A phenylalanine on a greasy loop, with a pair of leucines close behind it, marks the binding site on this target, a bacterial DUF2147 domain-containing protein. The binder is a helical minibinder of 78 residues. Nothing here is measured in a lab: structures and outcomes alike are computer predictions.

Target sequence: MKWCYGVIIAVILFSGVNAYSQNADSIVGEWYTEEERSVVEISRCDNLYCGKIIWLKSPKDEAGKDKVDTKNPDETMRGRPLLGLPLLTDFTYKGNNKWEGGKIYDPKNGKTYSCKMTLEGNTLKVRGFVGFSLLGRTTIWTKKL

Starting binder: SLEEELEKFREIVLEAQKDMVEEDGYSEELLKEFVSDEEDDLLEHMNYMKKKYGGLKNVEAIKEEVKNSLKKQIKFFQ

Co-folded model of the target and the binder:
């Protein structure tokens, strides 16, 4: 006795993922900062992109304690650990491998800069600036594989 | 034309960097780190300078402001 299975034609519409969204997500992942001093994890935050420190090459201060955010201008924040620290906030994908409109916090001096990022292969140009972006500072981050 | 003005302003920014290396002892590597190579950044800054100086004719004043701004940024990032 043979059972014939009915042919179920499932029309699967995989058109829900578009190239713009996949390109915008290309920055998501783990990135070595310059000289591999830390790793920053970039991820989606609502409709934006954000990043936090997930690893430090030198996690302890001179007293052997976990590094904390001692230079923060807000005294109530100075006790928070550098590990897990929000570093990148509120970046918008602008197309052409560019994320703009965000901010970068530098715990070494407690300063926050306007920031834009450009992806080139496995390298990420991270440009911090105040006011106009022509005169700022670019650092190079590399994709952690 | 816009392209001609953009090239003129690019040259002013390059001369500002050259002056800082030759006169003030900055390294070329440091200045390359601080000056963007993107055309949109150059255009935005040029438009600011054109508005402030009434065009690009006052080359020396514009160059001096670029030098002073760049020195200020370098100090601020330290």
């Amino acid at each position: 006795m043979k059972w014939c299975y009915g042919v179920i034609i499932a029309v699967i519409l995989f058109s829900g993922v578009n190239a713009y969204s996949q390109n915008a997500d290309s920055i998501v992942g783990e990135w070595y900062t310059e000289e591999e001093r830390s790793v920053v994890e970039i991820s989606r935050c609502d409709n934006l992109y954000c990043g936090k420190i997930i690893w430090l090459k030198s996690p302890k201060d001179e007293a052997g304690k976990d590094k904390v955010d001692t230079k923060n201008p807000d005294e109530t924040m100075r006790g928070r650990p550098l590990l897990g620290l929000p570093l990148l906030t509120d970046f918008t994908y602008k197309g052409n491998n560019k994320w703009e409109g965000g901010k970068i916090y530098d715990p070494k001096n407690g300063k926050t800069y306007s920031c834009k990022m450009t992806l080139e292969g496995n390298t990420l140009k991270v440009r911090g600036f105040v006011g106009f972006s022509l005169l700022g500072r670019t650092t190079i981050w590399t994709k952690k594989l | 034309s816009l392209e001609e003005e953009l090239e003129k302003f690019r040259e002013i920014v390059l001369e500002a960097q050259k002056d800082m290396v030759e006169e003030d002892g900055y390294s070329e590597e440091l200045l390359k780190e601080f000056v963007s190579d993107e055309e949109d950044d150059l255009l935005e800054h040029m438009n600011y300078m054109k508005k402030k100086y009434g065009g690009l004719k006052n080359v020396e004043a514009i160059k001096e402001e670029v030098k002073n701004s760049l020195k200020k940024q370098i100090k601020f990032f330290q």

The phenylalanine is target F132, and the leucines are L134 and L135. Nearby strands present Y113 and the positively charged K98, K111, K116, K125, R127 and R137. Each variant is made from, and compared with, the best design so far, called the parent. All swaps are in the binder.

## Variant 1

Q: Does F34->Y/D41->P strengthen the binder's predicted hold on the target?

A: No, predicted binding gets weaker. In helix 2, tyrosine keeps F34's packing against target G136 and R137 and its backbone hydrogen bonds to R127 and G136. In helix 3, proline gives up D41's salt bridge to target K116 and hydrogen bond to S133, touching only L134. Proline also strains helices, so it is the likelier cause, though the swaps come together.

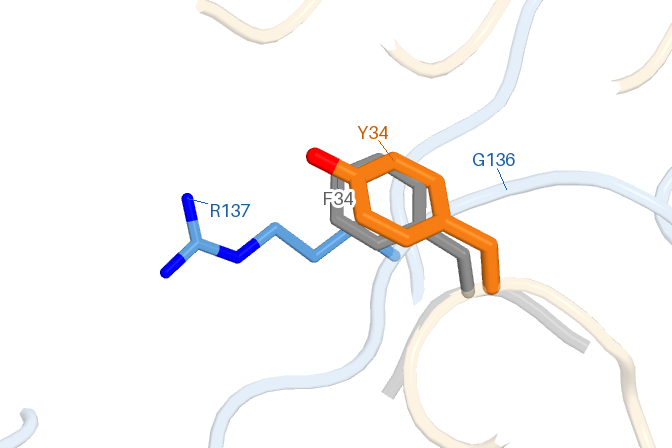
F34->Y beside target G136 and R137, with the old side chain gray, the new one orange and target residues blue. The close-ups each come from a single predicted structure, whose polar contacts are dashed; the text follows the consensus of the predictions, so the two can differ.

## Variant 2

Q: Would E33->Y/F34->L make the binder better?

A: Probably not; the prediction looks unchanged. Binder Y33, in helix 2, still lies against target R137 but cannot form glutamate's salt bridge. L34 retains the backbone bonds without the ring's packing. New contacts, including binder V35 against target L134, may compensate.

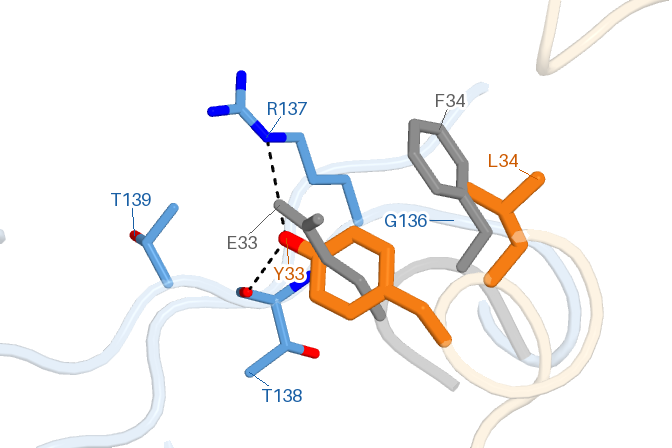
E33->Y/F34->L near target G136, R137 and T138.

## Variant 3

Q: Is binding expected to be increased, decreased or unchanged by F34->I?

A: Essentially unchanged, as modelled. Isoleucine leans on target L135 instead of G136 and R137, while the backbone bonds persist. Binder E38 loses its salt bridge to target K98 with no evident net cost.

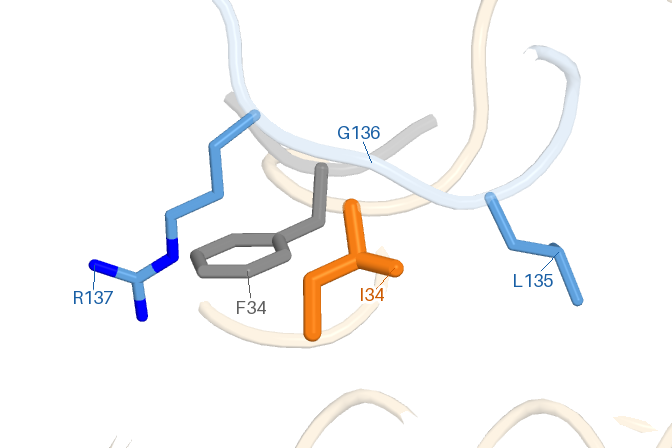
F34->I with target L135, G136 and R137.

## Variant 4

Q: Quick sanity check on F77->M: gain, loss or wash?

A: A predicted wash. Binder F77, in helix 4, rests on target Y113, G128, F129 and R137. Methionine covers nearly the same patch, exchanging F129 for G136, so a flexible hydrophobic chain seems an adequate substitute for the ring.

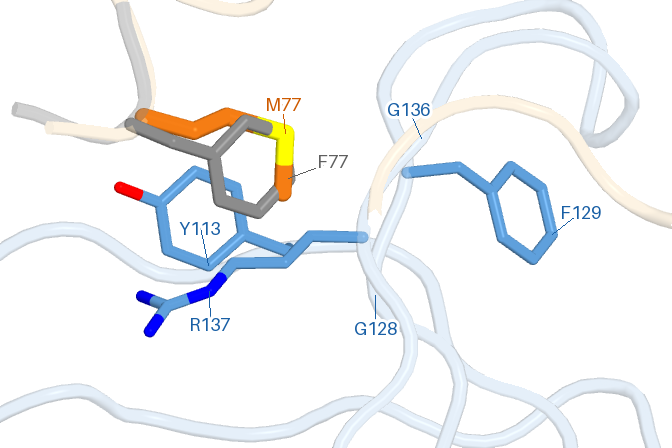
F77->M among target Y113, G128, F129, G136 and R137.

## Variant 5

Q: Is F34->Q/S36->V predicted to bind less well than the parent?

A: Yes, weaker binding is predicted. Glutamine keeps position 34's backbone bonds but loses its packing. In the following loop, valine reproduces S36's contacts with target R127 and L134. Binder Q73 also shifts its hydrogen bond from target V130 to L135. Either a polar residue at 34 or a branched one at 36 could be responsible.

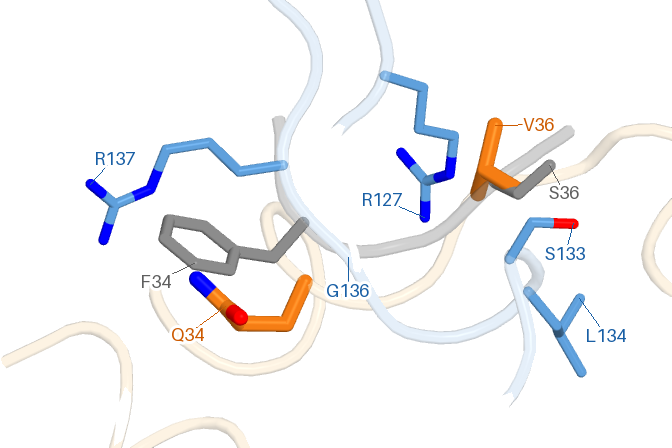
F34->Q/S36->V near target R127, L134, G136 and R137.

## Variant 6

Q: Does F34->L/S36->M tighten the binder's modelled grip?

A: No, predicted binding gets far weaker, and no reliable bound arrangement emerges. Leucine is tolerated in variant 2, so suspicion falls on methionine or the combination. Binder S36 sits against target R127 and L134, bonding to the latter's backbone, and a long side chain may not fit there.

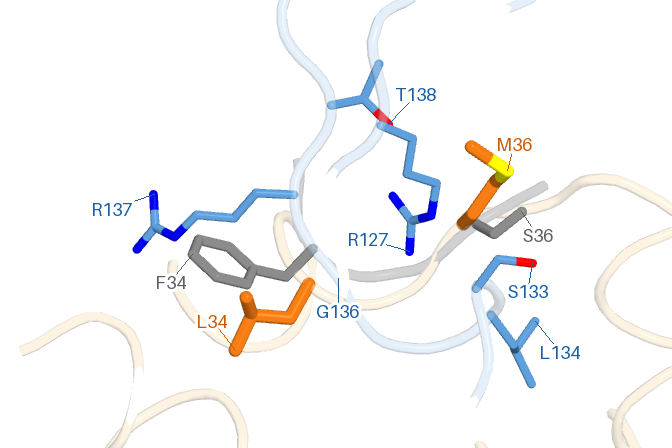
F34->L/S36->M with target R127, L134, G136 and R137.

## Variant 7

Q: Would D37->P/F77->N improve the binder?

A: Probably not; it looks much the same in the prediction. Binder loop residue D37 only grazes target K125, and proline makes no lasting contact. N77 keeps just Y113 from the phenylalanine's patch, while binder Q73 gains contacts with target V130 and L135. That may offset the loss, or the ring may matter less than its reach suggests.

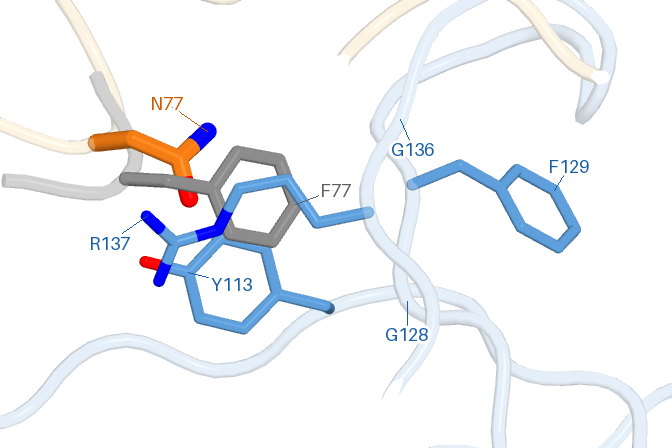
F77->N near target Y113, G128, F129 and R137.

## Variant 8

Q: How should the effect of E44->Q on predicted binding be classified: increased, decreased or unchanged?

A: Unchanged, by computation. Glutamate and glutamine both lie against target F132 from helix 3. They are similar in shape, which suggests this contact depends little on charge.

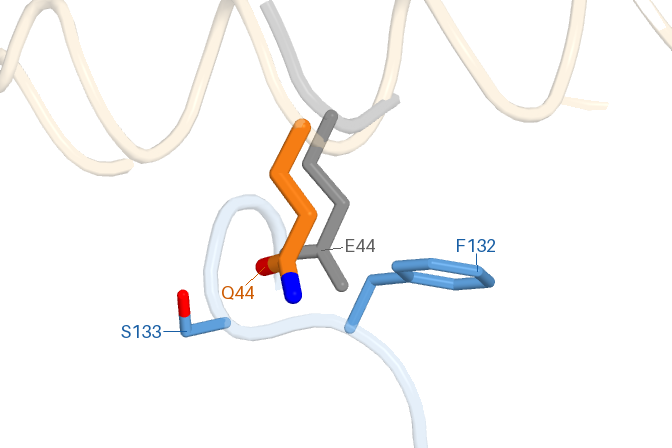
E44->Q beside target F132 and S133.

## Variant 9

Q: Is F34->L alone a gain, a loss or a wash?

A: A wash is predicted. Leucine preserves the backbone bonds and still touches target R137. Binder E33 loses its salt bridge, while V35, Q73 and F76 pick up contacts. Since this swap is harmless alone, the drop in variant 6 points to S36->M, at least alongside leucine.

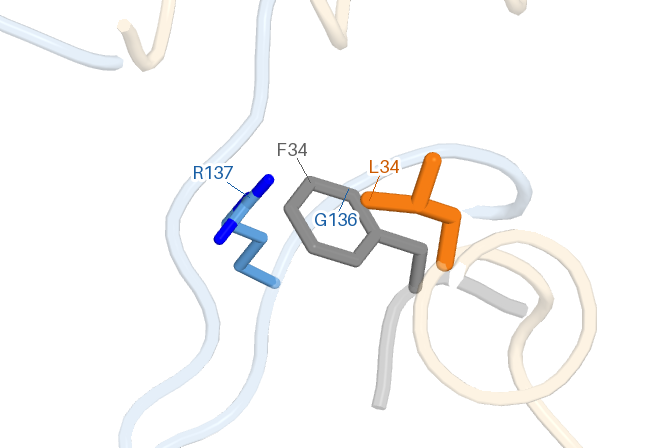
F34->L next to target G136 and R137.

## Variant 10

Q: Would E38->I/F76->V be expected to bind less well than the parent?

A: Yes, far weaker binding is predicted, and the binder finds no dependable placement. In the parent, loop residue E38 pairs with target K98, and F76 in helix 4 packs against K111, Y113 and V130. Isoleucine puts a greasy group near a positive charge, and valine's branching suits helices poorly. Either could contribute, but there are no trustworthy new contacts to decide between them.

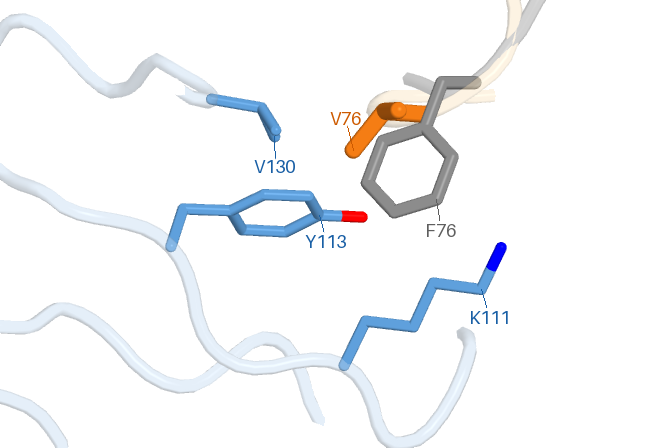
F76->V with target K111, Y113 and V130.

## Variant 11

Q: Does L42->M strengthen the computed hold on the target?

A: No, modelled binding stays roughly where it is. From helix 3, methionine meets target L134 just as leucine does, and either hydrophobic side chain appears to suit that greasy partner.

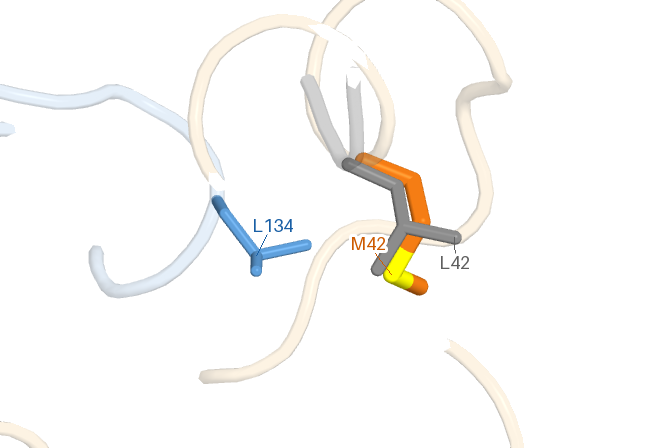
L42->M against target L134.

## Variant 12

Q: Would Q73->N make the binder better?

A: Probably, yes; predicted binding improves. Binder Q73, in helix 4, hydrogen-bonds to the backbone of target V130 and packs against L135. Asparagine, a carbon shorter, both bonds to and packs against V130 and L135. Its compact amide plausibly fits this loop more snugly. This variant becomes the parent.

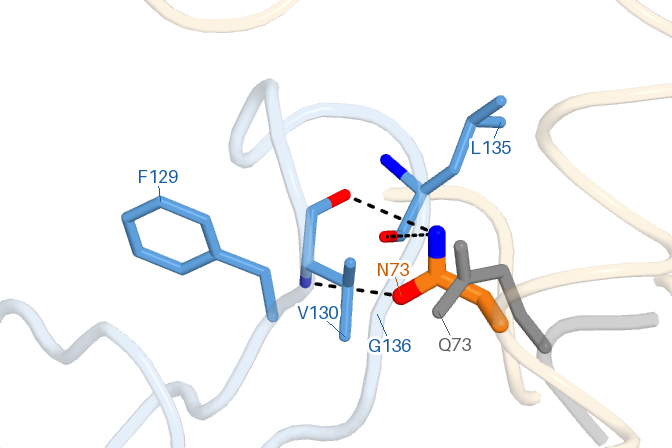
Q73->N with target F129, V130, L135 and G136.

## Variant 13

Q: Does N73->M leave modelled binding increased, decreased or unchanged?

A: Decreased, in the prediction. Methionine touches target V130, L135 and G136 but lacks the amide that bonds to the loop's backbone. Wider greasy contact apparently cannot replace those hydrogen bonds, and the parent keeps N73.

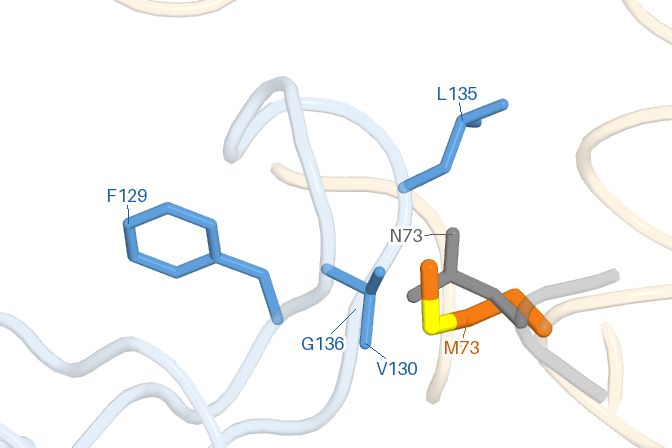
N73->M near target V130, L135 and G136.

## Variant 14

Q: A quick check on V66->L: gain, loss or wash?

A: A computed wash. Either residue at this helix 4 position only brushes target L135, so the extra carbon seems to add little. Binder N73 loses its hydrogen bond to L135 without a clear penalty, a caution against crediting that bond alone for asparagine's advantage.

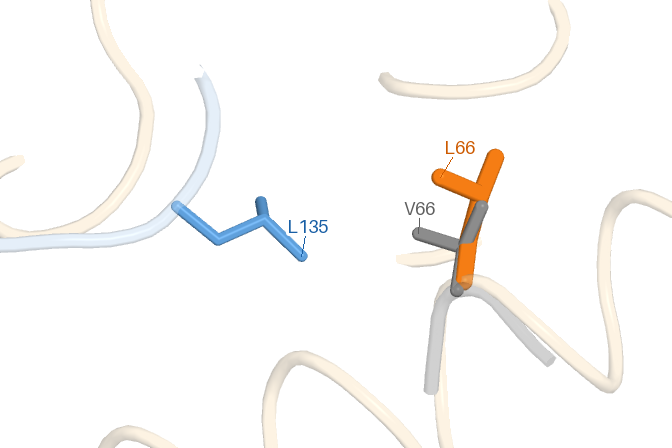
V66->L near target L135.

## Variant 15

Q: Is weaker binding predicted for F34->Y/L42->V than for the parent?

A: No, comparable binding is expected. Tyrosine again matches F34's contacts, while the shorter V42 scarcely reaches target L134. Tolerance of tyrosine here, although on a different parent, adds to the suspicion of D41->P in variant 1.

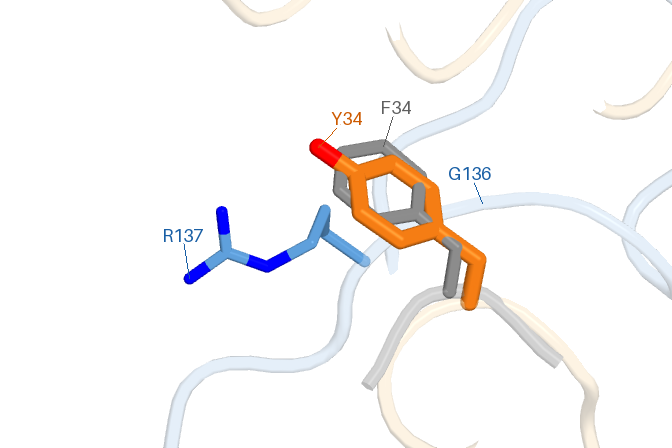
F34->Y alongside target G136 and R137.

## Variant 16

Q: Is S69->A/F76->A expected to strengthen how the binder holds on?

A: Yes, it is predicted to strengthen binding. Position 69 only skims target L135, before and after. A76 sheds the ring's packing on target K111, Y113 and V130, but its backbone now hydrogen-bonds to Y113 as well as K111. Less bulk may let the end of helix 4 settle closer, and alanine favors helices at both positions. Neither swap is tested alone, and both pass into the new parent.

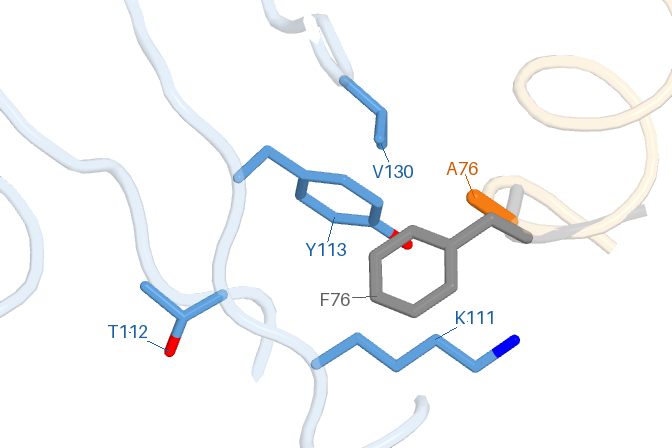
F76->A with target K111, Y113 and V130.

## Variant 17

Q: Would H45->R/N73->Q make a better binder?

A: Probably not; the prediction looks far worse. Binder H45, in helix 3, nestles against target F132, L134 and L135, whereas arginine loses L135 and brings a charge to a greasy patch. Q73 keeps the hydrogen bonds but stops packing on V130. Binder F9 and K72 also lose touch with target L134 and V130, respectively. Glutamine trails asparagine in the earlier comparison, so both swaps may contribute.

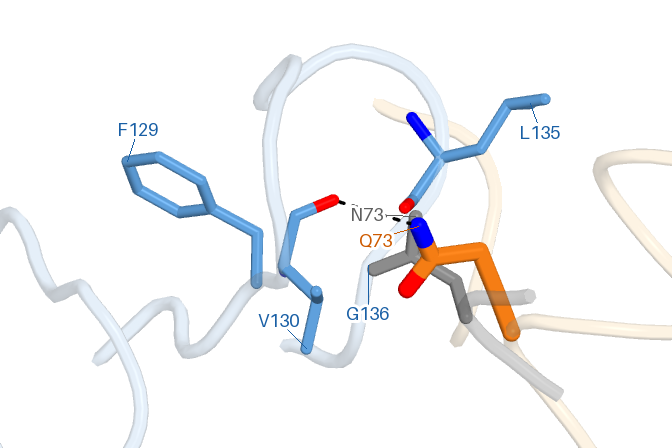
N73->Q beside target F129, V130, L135 and G136.

## What the target wants

The best design is variant 16, carrying S69->A/Q73->N/F76->A. It is predicted to bind far better than the starting binder, with a confidently modelled interface.

Final binder: SLEEELEKFREIVLEAQKDMVEEDGYSEELLKEFVSDEEDDLLEHMNYMKKKYGGLKNVEAIKEEVKNALKKNIKAFQ

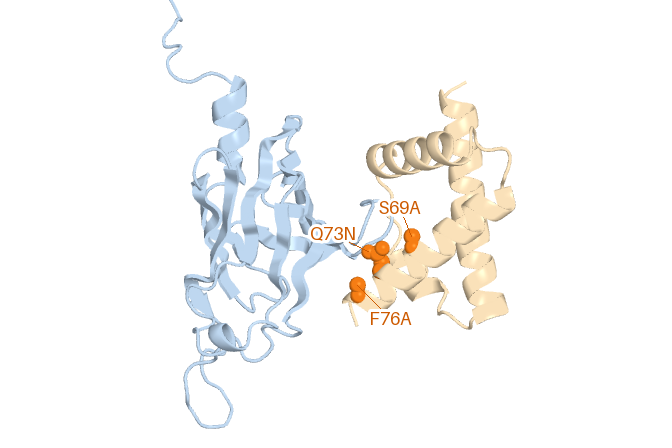
The final complex, target pale blue and binder pale orange, with side chains that differ from the start as orange spheres.

The predictions favor a binder that covers the target's greasy loop while hydrogen-bonding to its backbone. Binder E44, H45 and Y48 meet target F132, binder F9 and L42 meet L134, and L70 meets L135. The clearest preference is for asparagine at binder 73, whose short amide reaches target V130 and L135. Alanines at 69 and 76 are favored as a pair, with the backbone at 76 bonding to target K111 and Y113.

Binder 34 and 36 supply further backbone bonds. Position 34 accepts varied hydrophobic or aromatic side chains, while 36 looks safest as serine. Acidic residues complement the target's positive charges: binder D41 pairs with K116, E33 with R137, and E38 now with K125. D41 seems most worth keeping, since the others can lose their salt bridges without clear cost. Positions 42, 44, 66 and 77 allow some variation.

The predictions argue against methionine at 73 and, from paired swaps, against methionine at 36 and proline at 41. The combinations F34->Q/S36->V, E38->I/F76->V and H45->R/N73->Q are also best avoided, though blame within each remains unsettled.